Researcher: The target is the BTB domain of human Kelch-like ECH-associated protein 1.

Target sequence: CDVTLQVKYQDAPAAQFMAHKVVLASSSPVFKAMFTNGLREQGMEVVSIEGIHPKVMERLIEFAYTASISMGE

Starting binder sequence: PRLLTRRRARELKRAAVRAWRRSGGSERRNRGFERMLREIYDEMPPIEAVEAFRAILILLPPPSREMHRLLRLLLREAREGREAEEAAAKNN

Co-folded model of the target and the binder:
């Protein structure tokens, strides 16, 4: 993985999700724009996200990975 | 109680089937997107679902026009459910 999403939502416990930038960017131009080190950066980028519940982020990430696999078919 | 979610779920499923049928993109991608939305709608209280659908609309463009319509429909339904719960709480 090359990105960690730190999710803070109101009074919910903070959560972290590790992911691949290319997977998120393939489904979301907003995520693509958020990655300041580009998709080819070596190492880990940390991105802070507010305004989304961690459980929702988890499901969004799952969708992005499932969609990425379907594109390869 | 989720008075609007169960009966409304059948109406939303019918709309999603129609949207899937009209989609020009990947059927698997549309089904995955719909599944994500329906799980959120069924699992979360209306007030949290409203915030979830707003965030999804911003962060994750729907894979088709039909999925965009489904997302907006679910957002509207969640807003109505929040209002109904607020009204019920006032009458308690």
């Amino acid at each position: 993985c090359d990105v960690t999403l730190q999710v803070k939502y109101q009074d919910a416990p903070a959560a972290q999700f590790m992911a691949h930038k290319v997977v998120l960017a393939s489904s979301s131009p907003v995520f693509k724009a958020m990655f300041t080190n580009g998709l080819r950066e070596q190492g880990m980028e940390v991105v802070s996200i507010e305004g989304i519940h961690p459980k929702v982020m988890e499901r969004l990430i799952e969708f992005a990975y499932t969609a990425s696999i379907s594109m390869g078919e | 109680p989720r008075l609007l979610t169960r009966r409304r779920a059948r109406e939303l499923k019918r709309a999603a089937v129609r949207a899937w049928r009209r989609s020009g993109g990947s059927e698997r991608r549309n089904r995955g997107f719909e599944r994500m939305l329906r799980e959120i709608y069924d699992e979360m209280p209306p007030i949290e679902a409203v915030e979830a659908f707003r965030a999804i609309l911003i962060l994750l463009p729907p894979p088709s026009r039909e999925m965009h319509r489904l997302l907006r429909l679910l957002l509207r339904e969640a807003r109505e459910g929040r209002e109904a719960e607020e009204a019920a709480a006032k009458n308690n």

Modeller: All the structures and binding effects we discuss are computed predictions, not measurements.

Researcher: So if I introduce E43Q/E51V/A52F into the binder, does binding go down?

Modeller: Yes, predicted binding drops sharply. Originally, binder E43 forms a salt bridge with target R59, E51 grazes target Y9, and A52 rests against target V56. The variant cannot be placed reliably, so lost charge pairing and crowding by phenylalanine are only possible causes. The starting design remains the reference, the best so far, on which the next step builds.

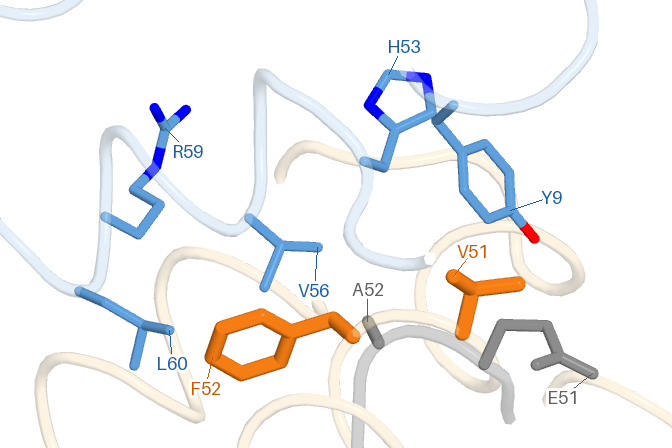
A52F and E51V near target Y9, H53 and V56, with old side chains gray, new ones orange and target residues blue. In every panel, a dashed line is a polar contact in that particular model; some don't hold up in repeat predictions, and the text doesn't count them.

Researcher: If the binder carried E39Q/A52G/K90A, would its binding get stronger?

Modeller: Yes, it is predicted to get much stronger. Binder Q39 lies against target R59 where glutamate made a salt bridge, G52 only brushes target V56, and position 90 makes no lasting contact either way. The binder shifts, bringing its I40 onto target V56 and its E51 into a hydrogen bond with target Y9. Removing the methyl at 52 may let the helices settle differently, but no substitution can be credited alone. All three enter the new reference.

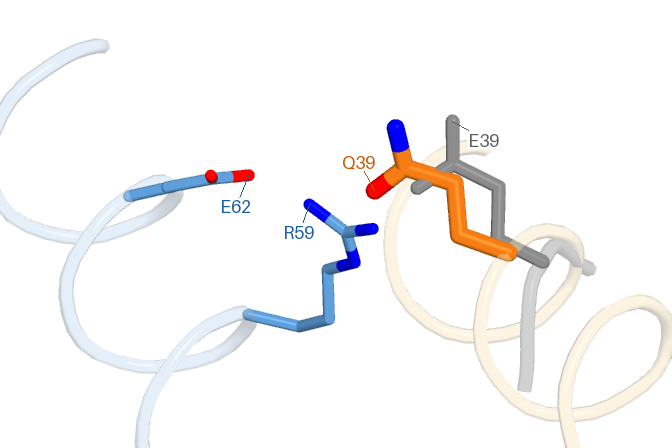
E39Q beside target R59 and E62.

Researcher: Would E48L hurt how this binder sticks to the target?

Modeller: Yes, it's predicted to hurt. Binder E48 has no stable partner, whereas leucine reaches target Y9 and H53. Contacts appear elsewhere too, but binder E51 loses its hydrogen bond to target Y9, and binder L60 leaves target S27. The leucine may gain its packing at the expense of that bond. The reference is unchanged.

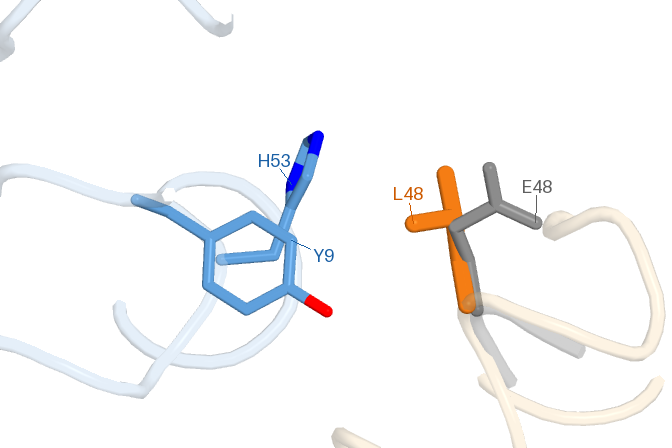
E48L beside target Y9 and H53.

Researcher: In what direction, if any, would K13M/M44F/L59F move binding?

Modeller: Downward, in the prediction, so none is kept. Binder position 13 stays out of contact, and F44 holds target H53 and V56 but loses methionine's contact with K55. Binder F59 preserves leucine's backbone hydrogen bond to target S28 and its packing against V30, F31 and L60, while adding M34, I52 and M57. That wider reach does not make the combination better.

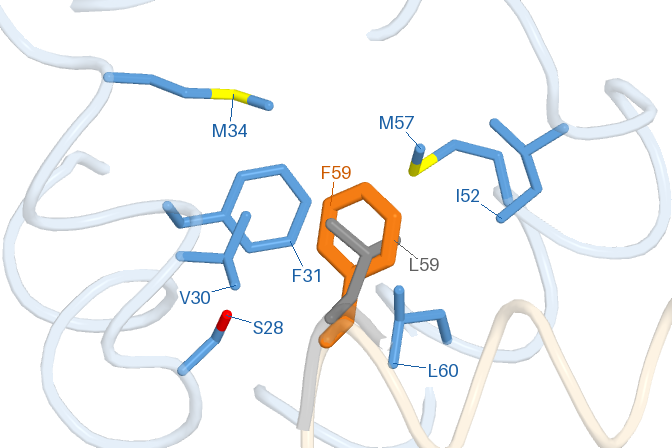
L59F among target S28, V30, F31, M34, I52, M57 and L60.

Researcher: Would R28D/I40Y/E43D/A55V disrupt binding?

Modeller: Yes, modelled binding is severely disrupted, and the reference stands. There, binder R28 and E43 pair with target E73 and R59, I40 covers target V56 and R59, and A55 meets target I52. The variant has no trustworthy placement. Charge reversal at 28, a shorter acid at 43 or extra bulk at 40 and 55 could each contribute.

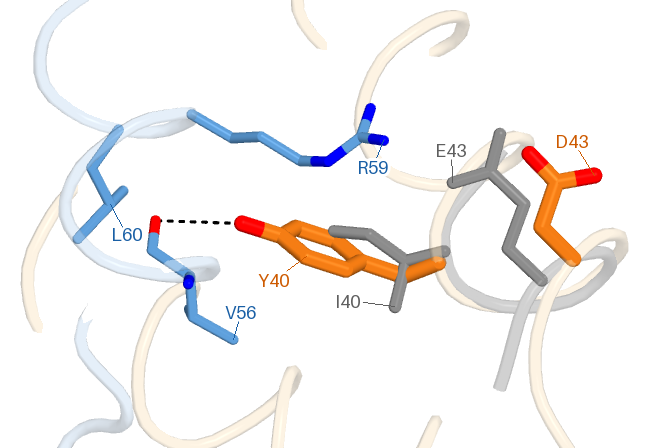
I40Y and E43D near target V56, R59 and L60, with the old binder overlaid on the new pose.

Researcher: Does W20I leave the binder's affinity intact?

Modeller: No, predicted affinity drops. Binder W20, in the first helix, leans on target F63, while isoleucine meets target S26 in a shifted pose. The binder's N-terminus picks up contacts, but its E51 loses the bond to target Y9. The large aromatic ring may help set the orientation, and it stays.

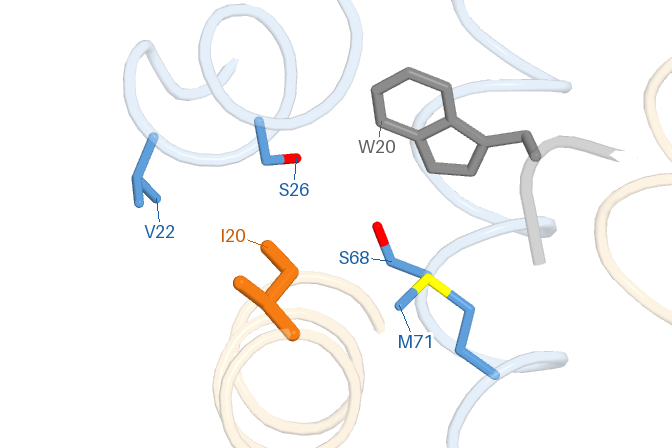
W20I near target V22, S26, S68 and M71, with the old binder overlaid on the new pose.

Researcher: If I introduce G32M/E51F/L59D, does binding go down?

Modeller: Yes, it is expected to fall steeply, so these are dropped. In the reference, binder G32 skims target F63, E51 bonds to target Y9, and L59 nestles against target V30, F31 and L60. No reliable arrangement emerges for the variant. Burying aspartate in that oily patch would plausibly be costly, though this step does not isolate it.

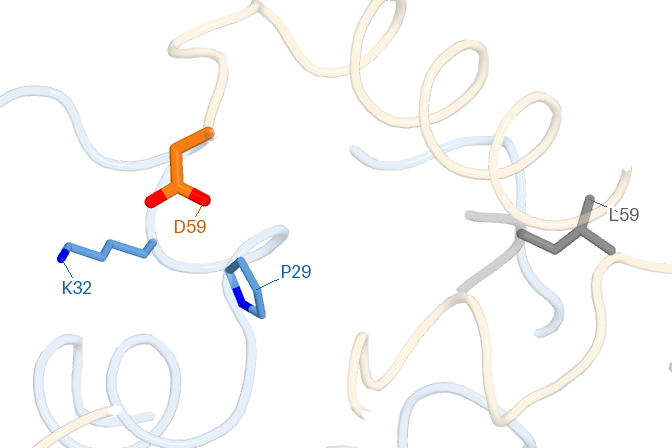
L59D near target P29 and K32, with the old binder overlaid on the new pose.

Researcher: If the binder carried Q39S, would it bind more strongly?

Modeller: No, the prediction is that it would weaken instead. Serine hydrogen-bonds to target R59, where glutamine packed against it. The pose moves, and although binder R2 finds partners, binder I40, E51 and L60 lose target R59, Y9 and L60 respectively. Glutamine's length may matter more than a new hydrogen bond, and Q39 is retained.

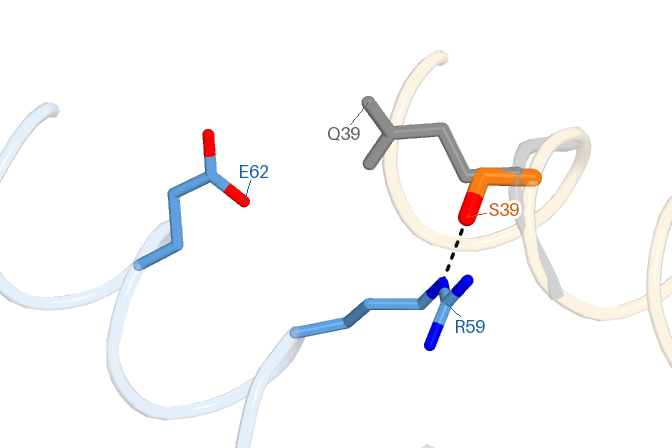
Q39S beside target R59 and E62.

Researcher: Would E51W/A55W/L59Y hurt how the binder sticks?

Modeller: Yes, it's predicted to hurt. Binder W51 lies against target Y9 and Q10 without the former hydrogen bond. W55 spreads beyond target I52 to I49, G51, M57 and L60, and bonds to the backbone of E50. Binder Y59 keeps the backbone bond to target S28 but loses leucine's hydrophobic packing. The pose shifts, perhaps to accommodate the bulky rings, and the reference stays.

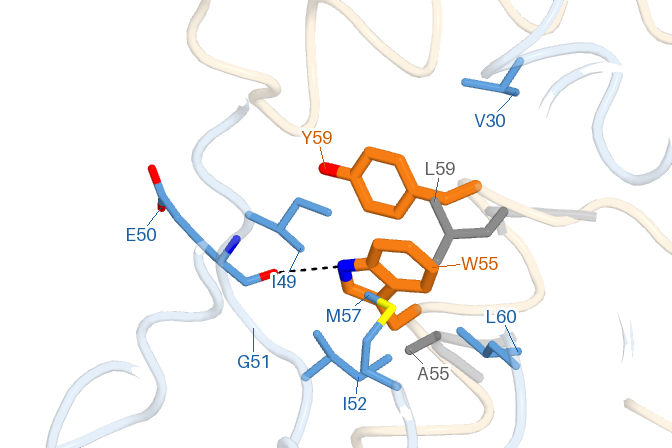
A55W and L59Y near target V30, I49, E50, I52, M57 and L60.

Researcher: Which way, if any, would Q39R move binding?

Modeller: Far downward, as computed. Arginine gains a salt bridge with target E62, but puts its positive charge beside target R59, where glutamine was neutral. Binder I40 also loses target V56, and binder L60 loses target L60. Repulsion probably outweighs the new pairing, so Q39 remains.

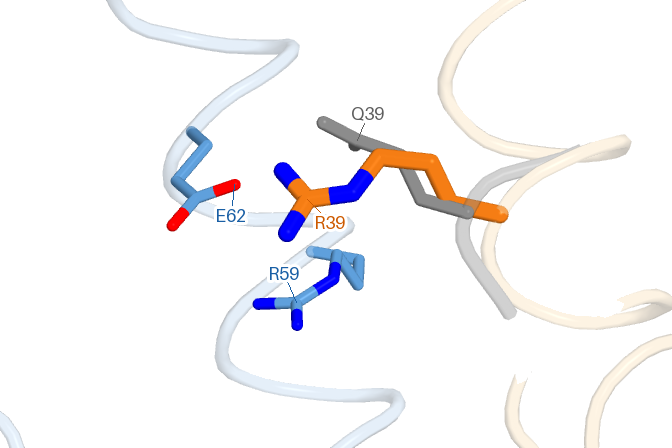
Q39R beside target R59 and E62.

Researcher: Would R28A disrupt binding to the target?

Modeller: No, predicted binding looks undisturbed. Alanine gives up binder R28's salt bridge to target E73. The pose shifts, binder E51 loses target Y9, and the binder's N-terminus gains target M34 and V46. Either the bridge matters little or the new contacts compensate. With no clear gain, the reference keeps R28.

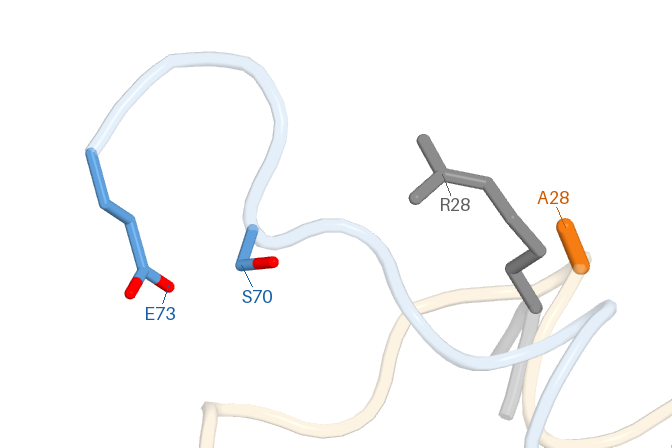
R28A near target S70 and E73.

Researcher: Does P61A leave affinity intact?

Modeller: Predicted affinity actually increases. Binder P61, in the loop after the third helix, touches target P29, whereas alanine has no persistent contact. The contacts do not explain the gain. A61 is carried into the new reference.

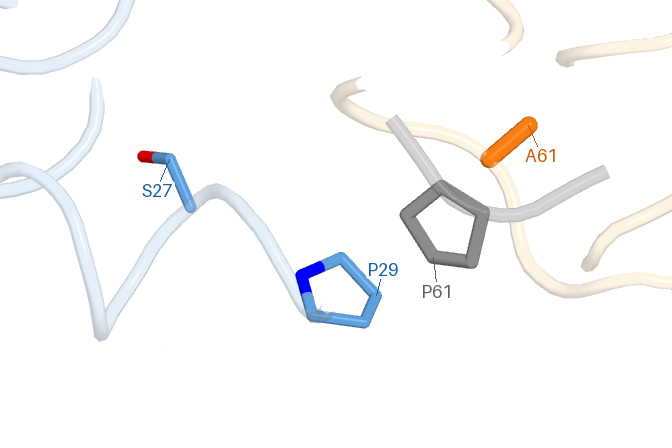
P61A near target S27 and P29.

Researcher: So if I introduce I58R, does binding go down?

Modeller: No, it holds steady in the prediction. Either side chain at binder position 58 only grazes target V30, which suggests a peripheral site with room for a charge. The reference keeps isoleucine.

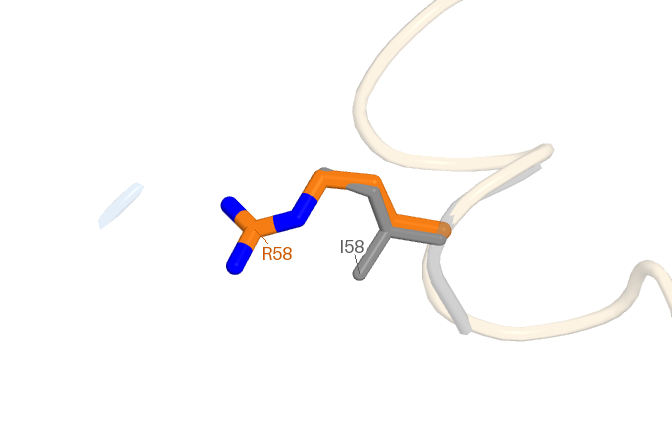
I58R, with no target residue near enough to be drawn.

Researcher: If the binder carried M36D/E51M/G52M/R82K, would binding get stronger?

Modeller: No, it is predicted to weaken greatly, and nothing is kept. In the reference, binder M36 sits against target R59, L60 and F63, and E51 bonds to target Y9. Binder G52 lightly touches target V56, as R82 does target Y9 and Q10. The variant's placement is too uncertain to read, but a buried charge at 36 and crowding at 52 are reasonable suspects.

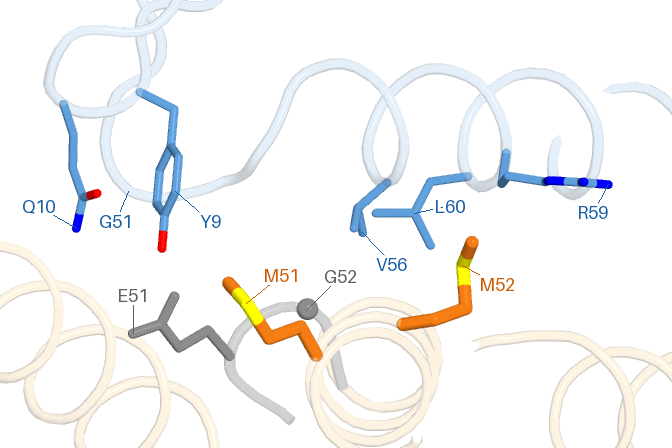
E51M and G52M near target Y9, Q10, G51 and V56.

Researcher: Would M44F/L59F/A61P/G81A hurt the binder's hold?

Modeller: Yes, it's expected to hurt, leaving the reference as it is. Binder F44 loses target H53, and F59 trades target V30 and L60 for I49 and I52. Binder P61 regains target P29, while position 81 stays out of contact. In the shifted pose, binder Q39 and I40 both leave target R59. This step also undoes the favorable P61A, so the phenylalanines cannot take all the blame.

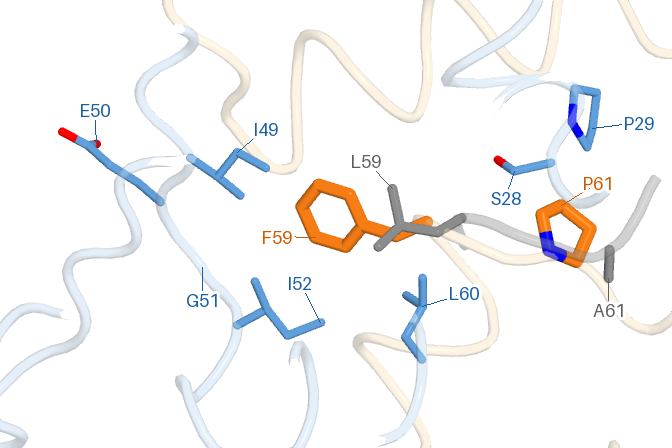
L59F and A61P near target S28, P29, I49, I52 and L60.

Researcher: In what direction, if any, would I56V move binding?

Modeller: Neither; modelled binding stays about where it is. Binder I56 contacts target V56, while the smaller valine contacts target L60. Binder R28 gains a hydrogen bond to target S70, and M44 loses target K55. Both branched side chains seem to suit this hydrophobic surface, and the reference is unchanged.

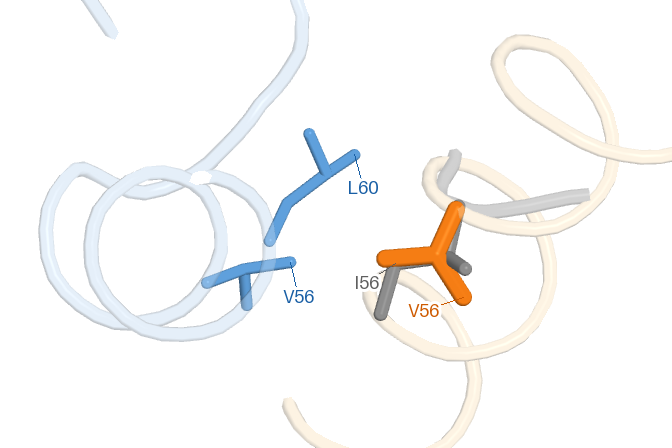
Binder I56V beside target V56 and L60.

Researcher: Would K13L/S23L/E48L/I56V disrupt binding?

Modeller: No, it slightly enhances predicted binding, and all four join the reference. Binder positions 13 and 23 have no stable target contact before or after. L48 gains target H53, and binder position 56 again switches from target V56 to L60. E48L alone was unfavorable in an earlier reference, but here binder E51 keeps its bond to target Y9. That may matter, though the small gain belongs to the combination.

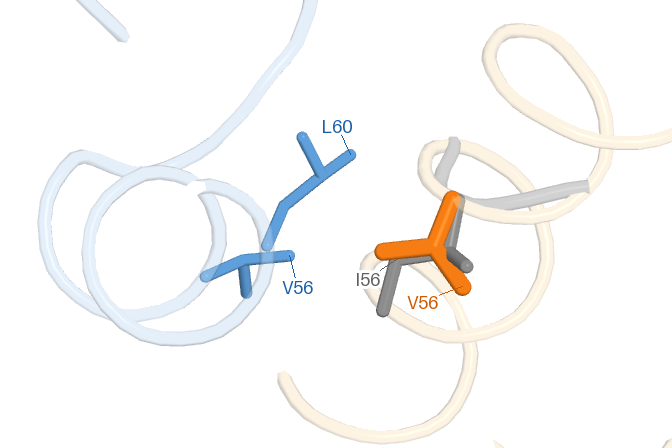
Binder I56V next to target V56 and L60.

Researcher: Does M36L/I40M/E43Y leave affinity intact?

Modeller: No, computed affinity drops a long way, so the reference holds. Binder L36 keeps methionine's partners, target R59, L60 and F63. But M40 merely skims target V56 and L60, where isoleucine packed against V56 and R59, and Y43 loses the salt bridge to target R59. Binder M44 and A55 also lose target H53 and I52. A looser grip along this target helix probably outweighs contacts gained elsewhere.

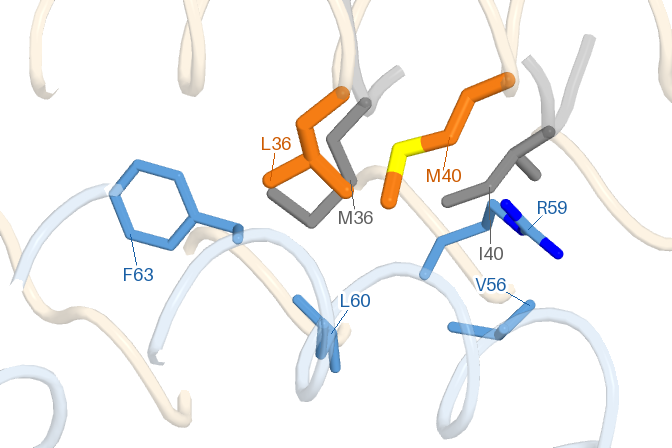
M36L and I40M near target V56, R59, L60 and F63.

Researcher: If I introduce A16L/A55N/L59F/G81A, does binding go down?

Modeller: Yes, predicted binding drops, and these are not kept. Binder positions 16 and 81 remain without steady partners. N55 keeps target I52 and adds a hydrogen bond to the backbone of G51, while F59 extends to target F31, M34, I52 and M57. Yet binder I40, E51 and V56 lose target V56, Y9 and L60 respectively. The local gains may disturb the wider fit.

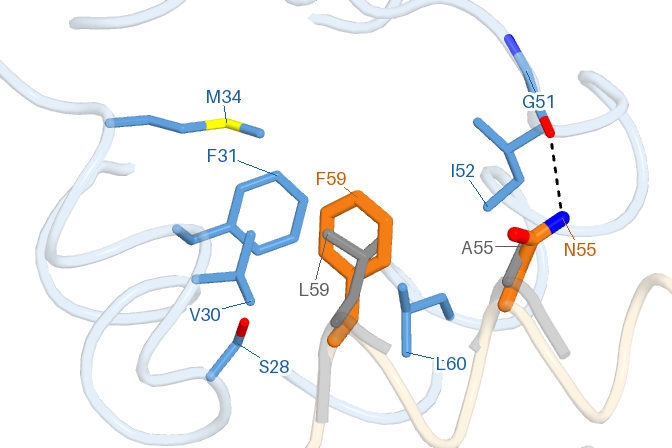
L59F and A55N near target S28, V30, F31, M34, G51, I52 and L60.

Researcher: Which design comes out best overall?

Modeller: The one carrying K13L/S23L/E39Q/E48L/A52G/I56V/P61A/K90A. It is predicted to bind far better than the start, with a confidently modelled interface.

Its sequence: PRLLTRRRARELLRAAVRAWRRLGGSERRNRGFERMLRQIYDEMPPILAVEGFRAVLILLAPPSREMHRLLRLLLREAREGREAEEAAAANN

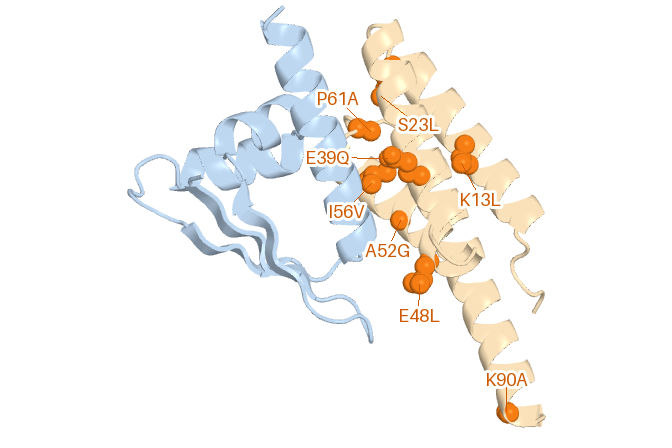
The whole final complex, with the target pale blue, the binder pale orange and side chains that differ from the start as orange spheres.

Researcher: What does this target want from a binder?

Modeller: The predictions favor close hydrophobic packing along the target helix bearing V56, R59, L60 and F63. The binder supplies it through F33, M36 and I40 in its second helix, M44 in the following loop, and its own V56 and L60 in the third helix. Isoleucine serves about equally at 56. Around target R59, they favor a glutamate at binder position 43 for the salt bridge, and glutamine at 39 over serine or, especially, arginine.

The best design also has small residues at binder positions 52 and 55, E51 bonded to target Y9, and L59 against target V30 and L60 with its backbone bonded to S28. Those preferences, like those at 36, 40, 43 and 44, rest on combined substitutions. Single substitutions support tryptophan over isoleucine at 20 and alanine over proline at 61, and suggest tolerance at 28 and 58.

The predictions disfavor combinations that put aspartate at binder positions 36 or 59, or aromatic bulk at 40, 44, 52, 55 or 59, even where a larger side chain touches more of the target.